The target is a DUF600 family protein from an Anaerolineae bacterium, possibly a single domain of it: MMSERGFFDLTDTPTEEIYQVIGQFIAGAIPEAWLSATAYAEIEEEDHGLTFGVYVPAVAPDSIRDFAAGAELYLAFDELRRRLRKPGQVPWVKAQFTVQRDGRFDLEFTYPEDA

The starting design is a 76-residue minibinder: MYRVRARVSDDEVVEAEYDEDGVRYYSSDDAYGVRIMPLGGDDDDPDEYLVVFELFDGRQRNVRVPAENVEIEEIQ

Here is the predicted structure of the unmutated complex.
């Protein structure tokens, strides 16, 4: 009953396809027509992080509503974090992925401030 | 109906009970729901689980745990 296939194992997924996966999960999580949506991840430890999301609904373009940024988004952000980290680089601690209705997206990372 | 016990850290254990309508009981004070998702391995023998806390503030807290930290028991 609790079993699912390991579809969320992105280890072998090309980076460009991971971006598409993130966009698809965002779109699937929003129950109405929307103009733009942003998923956020805050990952400061290796084995856990926080995810959340907001969107601009088409029926109320001056408002912002929440969507549930599910486990799949966490797993996708976490894979990007591990994969894109260069040797000696401090990993980012926050990410935001903004997608427009037409499919364009923007990905921004926030790194820890200097110590 | 299922009972799940997950040790998410040395000093944090989460218990939840599920039926076909969703979570019936859980032991966290700051979450309104807990979901557990198998990762890796076979459908019946996953390598890890992702424990997902649905927080009252609208965020989700996601914790990877090794499969040996999770017990799943069918109950009547």
């Amino acid at each position: 009953m609790m079993s699912e296939r390991g579809f969320f194992d992105l280890t072998d997924t090309p980076t460009e396809e991971i971006y598409q996966v993130i966009g698809q999960f965002i779109a699937g999580a929003i129950p109405e027509a929307w103009l733009s949506a942003t998923a956020y991840a805050e990952i400061e430890e290796e084995d856990h992080g926080l995810t959340f999301g907001v969107y601009v609904p088409a029926v109320a373009p001056d408002s912002i509503r929440d969507f549930a940024a599910g486990a799949e988004l966490y797993l996708a952000f976490d894979e990007l974090r591990r994969r894109l980290r260069k040797p000696g680089q401090v990993p980012w601690v926050k990410a935001q992925f903004t997608v427009q209705r037409d499919g364009r997206f923007d990905l921004e990372f926030t790194y820890p401030e200097d110590a | 109906m299922y009972r799940v016990r997950a040790r998410v850290s040395d000093d944090e254990v989460v218990e939840a009970e599920y039926d076909e309508d969703g979570v019936r009981y859980y032991s966290s004070d700051d979450a309104y729901g807990v979901r557990i998702m198998p990762l890796g391995g076979d459908d019946d023998d996953p390598d890890e689980y992702l424990v997902v806390f649905e927080l009252f503030d609208g965020r989700q807290r996601n914790v990877r745990v090794p499969a040996e930290n999770v017990e799943i028991e069918e109950i009547q």

The site combines a target strand, His48 to Phe52, with a helix bearing Ala71, Glu72, Tyr74, Leu75 and Asp78, plus nearby loops. The binder's sixth strand runs along the target strand, with binder Gln60, Asn62 and Arg64 making backbone hydrogen bonds to target Thr51, Gly49 and Asp47, respectively. Binder Leu39 and Leu50 rest against the helix. Both chains have a Leu50, so keep the two apart.

All structures and binding effects here are computed, not measured. Each variant carries mutations in the binder and is compared with the template, the best design so far.

## Variant 1: positions 37 and 59

Met37Val+Arg59Gln is predicted to impair binding. In the fourth strand, Met37 grazes target Phe8, Ala71 and Leu75, whereas the shorter valine makes no lasting contact. Gln59 lies against target Phe52, as the arginine does. Lost hydrophobic reach or lost charge could be responsible, but the pair cannot separate them. Neither mutation is kept.

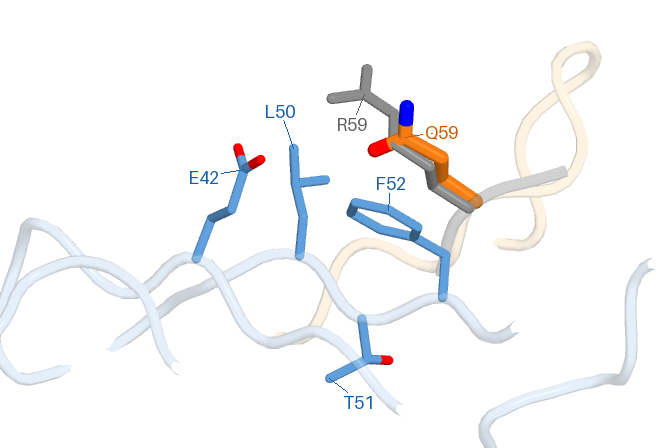
Arg59Gln near target Leu50, Thr51 and Phe52, with the old side chain gray, the new one orange and target residues blue. Only one of the repeated predictions is pictured each time, with dashes for its possible hydrogen bonds; the description keeps to bonds found in a majority of the models.

## Variant 2: positions 43 and 62

Asp43Pro+Asn62His improves predicted binding. His62 gives up the asparagine's side-chain hydrogen bond to the target's Gly49 backbone, but keeps the strand pairing and the bond to Thr51. Its ring contacts target Thr51, Gly70 and Ala71 as well as Tyr74, and binder Arg61 gains a hydrogen bond to target His48. In a loop, Pro43 loses the aspartate's faint contact with target Ser3 and Arg5.

A better fit between strand and helix is a plausible cause, though proline may also help by stiffening its loop. Both mutations enter the template.

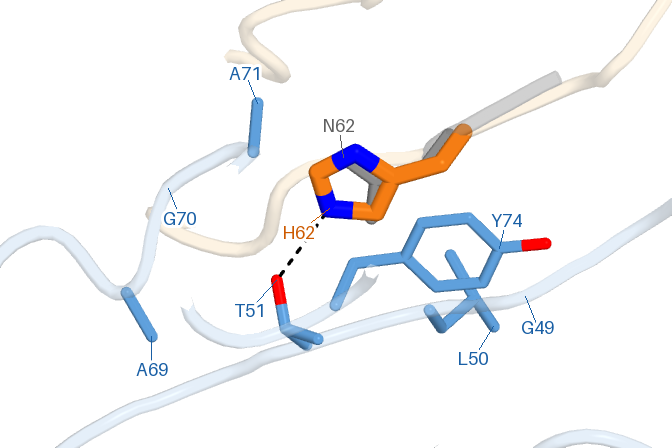
Asn62His among target Gly49, Thr51, Gly70, Ala71 and Tyr74.

## Variant 3: position 64

With Arg64Phe, the modelled binder holds the target about as firmly. The salt bridge to target Asp78 disappears, while the ring lies against Tyr74, Leu75 and Asp78 and the backbone bond to Asp47 survives. Nonpolar contact may offset the lost charge pair, or the side chain may matter little. Arg64 stays.

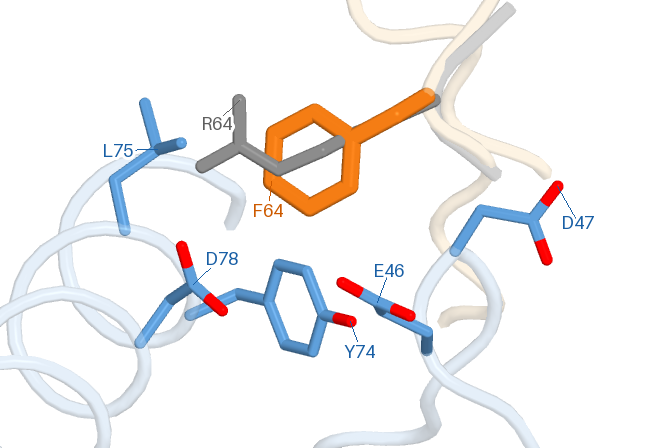
Arg64Phe beside target Asp47, Tyr74, Leu75 and Asp78.

## Variant 4: positions 18 and 62

If Tyr18Val+His62Asn is made, binding is predicted to be poorer. Asn62 recovers its extra bond to target Gly49 but loses the ring's contacts with Gly70 and Ala71. This fits a preference for histidine over asparagine. However, although position 18 has no stable target contact in either form, shrinking it could disturb the binder's own sheet. Both mutations are dropped.

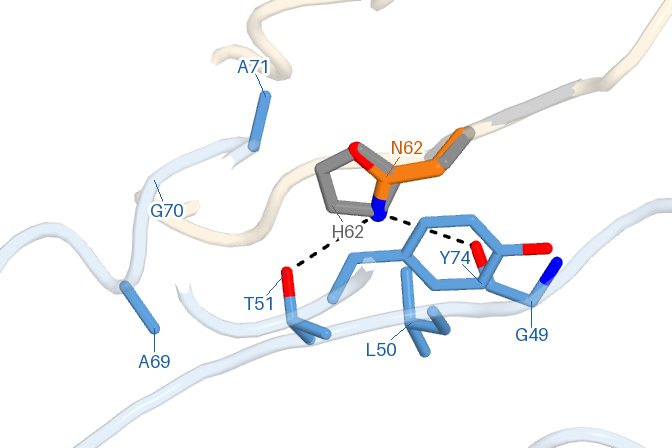
His62Asn among target Gly49, Thr51, Gly70, Ala71 and Tyr74.

## Variant 5: position 62

The His62Gln variant is computed to bind about as tightly as the template. Glutamine keeps the backbone bond to target Gly49 and the hydrogen bond to Thr51, and nestles against Gly49 and Tyr74. A ring therefore seems unnecessary, and a polar side chain with more reach than asparagine may suffice. His62 remains.

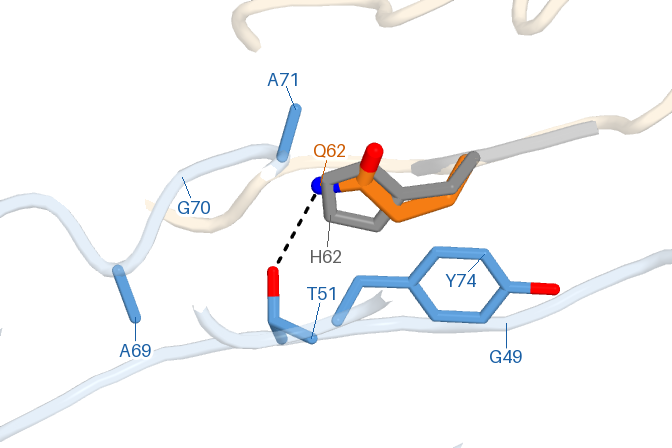
His62Gln beside target Gly49, Thr51 and Tyr74.

## Variant 6: position 50

Computationally, the binder carrying Leu50Phe binds far less well than the template. From the fifth strand, leucine fits against target Ala71, Tyr74 and Leu75. Phenylalanine keeps the latter two but loses Ala71, and binder Arg59 loses contact with target Leu50. Both side chains are hydrophobic, so shape is the likely problem: a broad, flat ring may not seat where a branched chain does. Leucine stays.

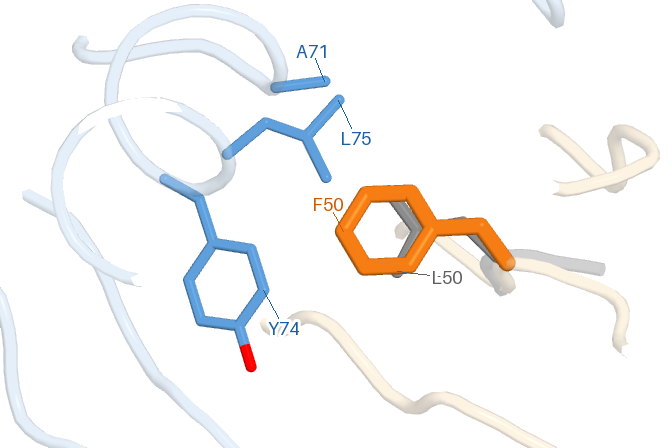
Binder Leu50Phe against target Ala71, Tyr74 and Leu75.

## Variant 7: position 61

Arg61Leu leaves predicted binding about where it was. Leucine loses the arginine's hydrogen bond and packing with target His48 but still meets target Leu50. Meanwhile, binder loop prolines pick up contacts with target Phe7 and Arg5. The bond to His48 appears dispensable, or is compensated. The template is unchanged.

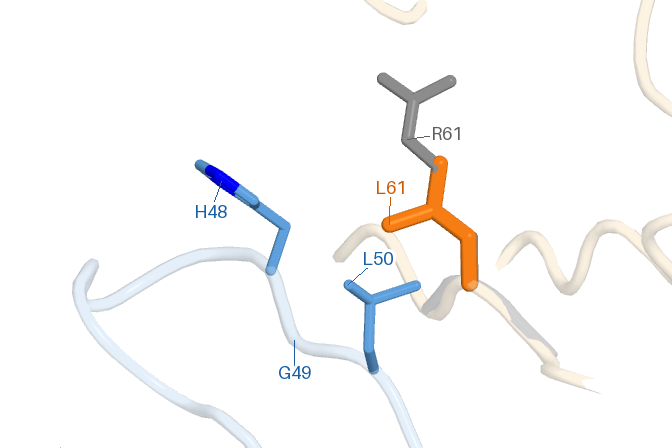
Arg61Leu beside target His48, Gly49 and Leu50.

## Variant 8: position 41

Gly41Thr has no clear effect on computed binding. This loop glycine makes no persistent target contact, and threonine only brushes target Asp9, probably too lightly to matter. It is not adopted.

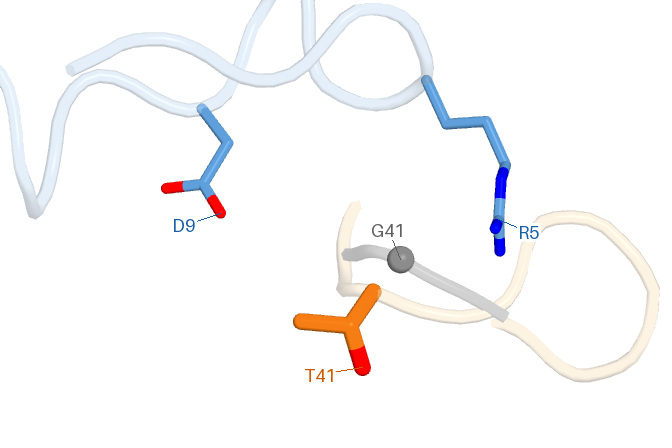
Gly41Thr near target Arg5 and Asp9.

## Variant 9: position 40

With Gly40Trp, the binder is expected to hold the target about as firmly. Tryptophan rests against target Asp9, where glycine offers no regular contact. A large ring beside a charged loop residue may gain little, so a new contact need not be a useful one. Gly40 stays.

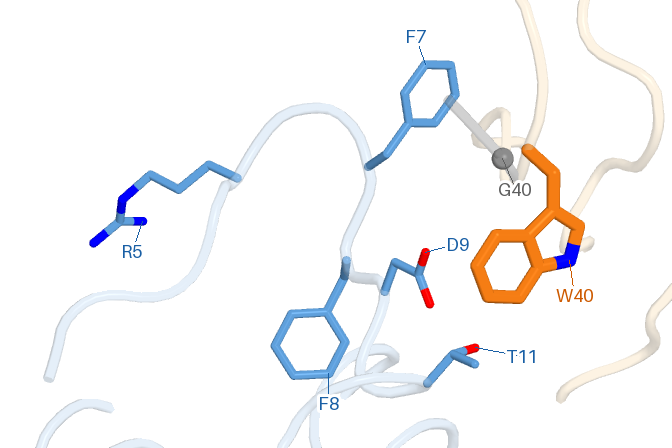
Gly40Trp near target Arg5, Phe7, Phe8 and Asp9.

## Variant 10: position 64

If Arg64Ala is made, predicted binding is comparable. Alanine keeps the backbone bond and contact with target Asp47, but puts nothing in place of the Asp78 salt bridge. Together with the phenylalanine result, this suggests that the side chain contributes little, as is common for salt bridges exposed to water. The template keeps arginine.

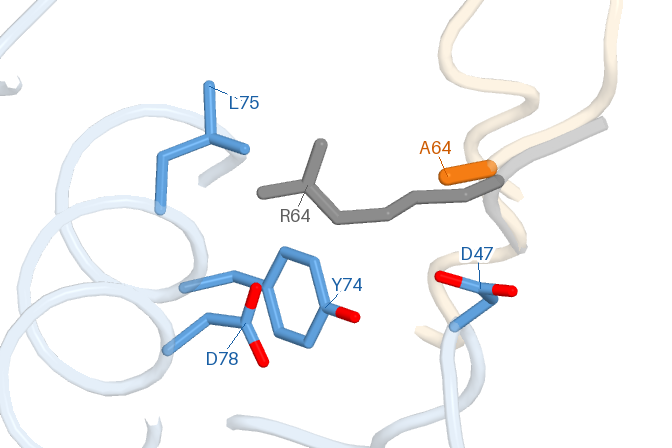
Arg64Ala beside target Asp47, Tyr74, Leu75 and Asp78.

## Variant 11: position 50

The Leu50Lys variant is predicted to bind much less tightly than the template. No reliable bound arrangement emerges, so its contacts cannot be described. Leucine covers target Ala71, Tyr74 and Leu75, and burying a charge against that largely nonpolar patch would presumably be costly. The mutation is discarded.

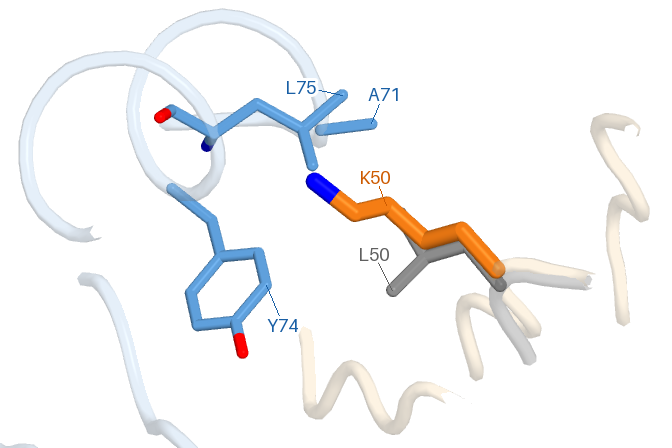
Binder Leu50Lys laid onto the earlier design's pose, with target Ala71, Tyr74 and Leu75.

## Variant 12: position 41

Computationally, the binder carrying Gly41Glu binds comparably to the template. Like threonine, glutamate only skims target Asp9. Even like charges bring no evident penalty, suggesting that this loop position is peripheral. Glycine remains.

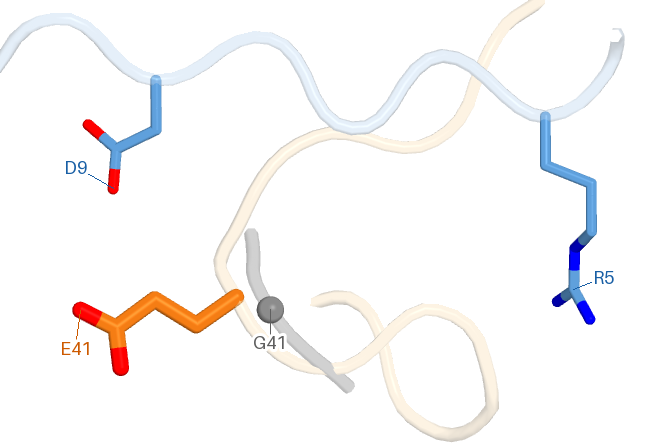
Gly41Glu near target Arg5 and Asp9.

## Variant 13: position 54

Glu54Arg is worth a look, because it improves predicted binding. Neither residue at this fifth-strand position keeps contact with the target, but binder Arg35, in the fourth strand, gains a salt bridge to target Glu72. The effect looks indirect: removing the glutamate may free Arg35, or added positive charge may suit the acidic target. This variant becomes the template.

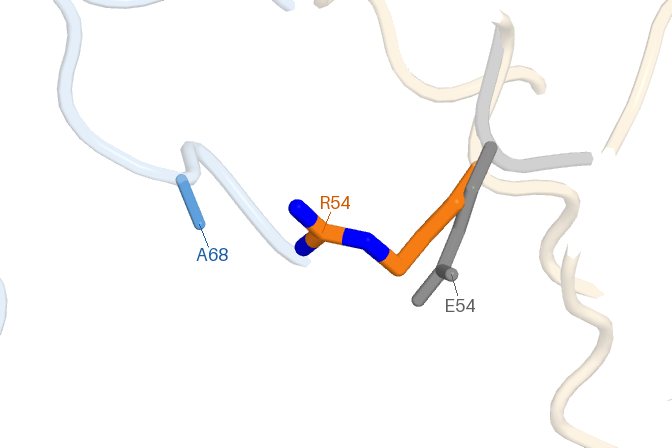
Glu54Arg with target Ala68.

## Variant 14: position 63

Val63Phe strengthens modelled binding. Both side chains meet target His48 from the sixth strand, but phenylalanine offers the histidine a broader, aromatic surface. Binder Val8 now also touches His48 and hydrogen-bonds to it through its backbone. The ring may help settle His48 against the binder's first strand. Phe63 is carried forward.

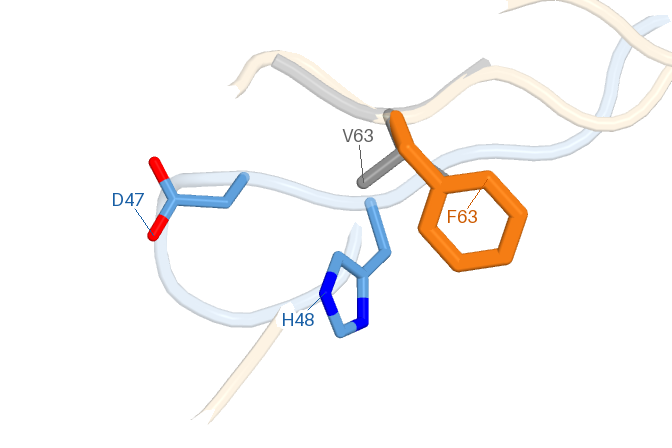
Val63Phe beside target Asp47 and His48.

## Variant 15: positions 50 and 63

With Leu50Tyr+Phe63Ser, the binder is predicted to hold the target far less firmly. Tyrosine loses target Ala71 while retaining Tyr74 and Leu75, just as phenylalanine does there. Ser63 swaps packing against target His48 for a hydrogen bond, and binder Val8 no longer rests on that ring. The earlier Leu50Phe result makes tyrosine a strong suspect, but serine may share the blame. Neither is kept.

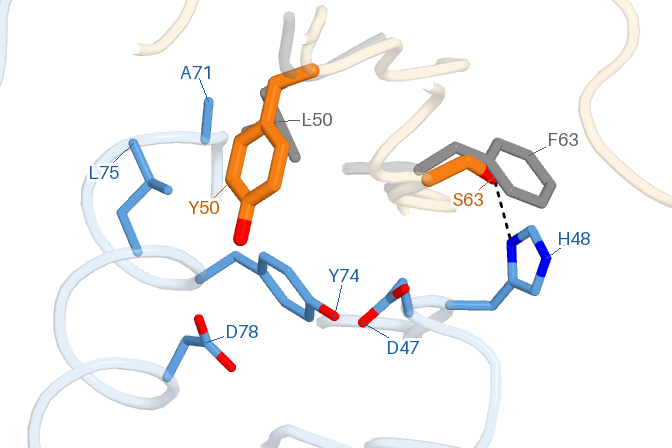
Binder Leu50Tyr+Phe63Ser with target His48, Ala71, Tyr74 and Leu75.

## Variant 16: positions 69 and 72

If Asn69Asp+Ile72Val is made, binding is expected to be poorer. Neither the loop position 69 nor the seventh-strand position 72 has a lasting target contact, before or after. Binder Val8 loses both its interactions with target His48, perhaps through a shift within the binder, but the contacts do not reveal why. The template stands.

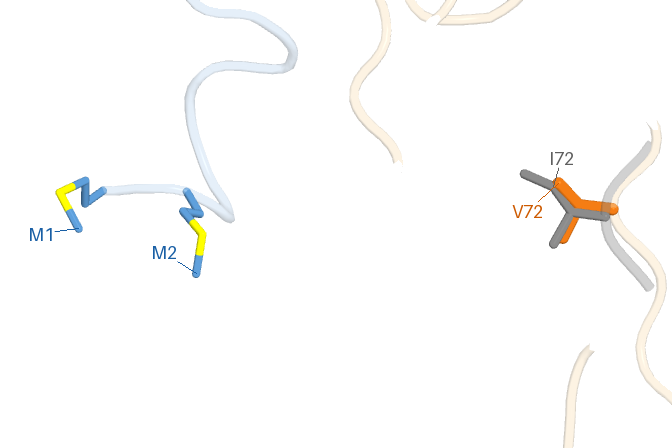
Ile72Val with target Met1 and Met2.

## Variant 17: position 60

The Gln60Thr variant is computed to bind less tightly than the template. Threonine keeps the backbone pairing with target Thr51 and adds a hydrogen bond to the backbone of Ala69, yet binder Val8 again loses its hold on target His48. The short, branched side chain may shift the paired strands, costing more than the new bond returns. Gln60 stays.

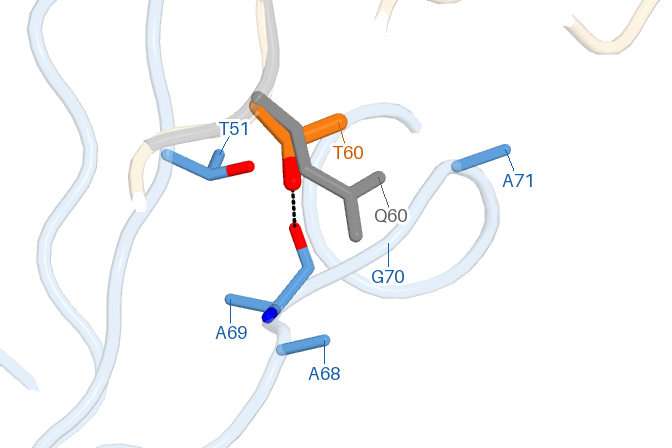
Gln60Thr beside target Thr51, Ala68, Ala69 and Gly70.

## The final design

The best design is variant 14, which carries Asp43Pro+Glu54Arg+Asn62His+Val63Phe. It is predicted to bind far better than the starting design, and its interface is modelled with confidence.

Its sequence is: MYRVRARVSDDEVVEAEYDEDGVRYYSSDDAYGVRIMPLGGDPDDPDEYLVVFRLFDGRQRHFRVPAENVEIEEIQ

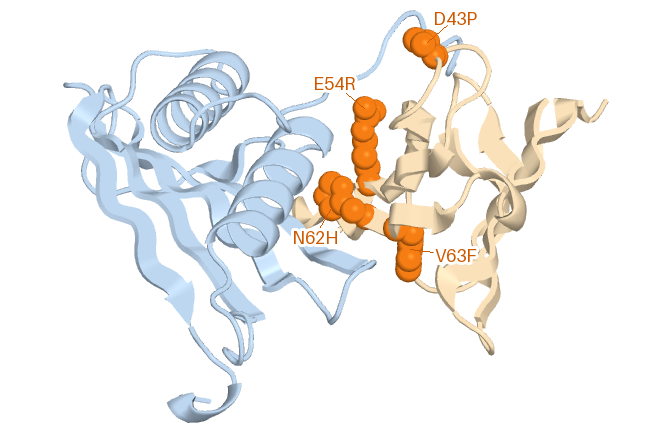
The whole final complex, with the target pale blue, the binder pale orange and side chains that differ from the start as orange spheres.

## What this target wants

The predictions favor a binder that pairs with the target strand through the backbones of positions 60, 62 and 64, and covers the neighboring helix with nonpolar side chains. Binder position 50 appears the most demanding. Leucine fits target Ala71, Tyr74 and Leu75, with binder Met37 and Leu39 also meeting that helix.

At binder position 62, the models favor histidine or glutamine, which bond to target Thr51 while touching Tyr74. They prefer phenylalanine to valine at 63, against target His48, and glutamine to threonine at 60. Arginine does better than glutamate at 54, apparently by helping binder Arg35 pair with target Glu72. Pro43 meets target Phe7 in the final model, though its own contribution is unresolved.

Binder positions 40, 41, 61 and 64 tolerate the substitutions tried, with no predicted gain. The predictions argue most strongly against an aromatic ring or lysine at position 50. They also caution against changes that loosen the binder's hold around target His48, even when a new hydrogen bond appears.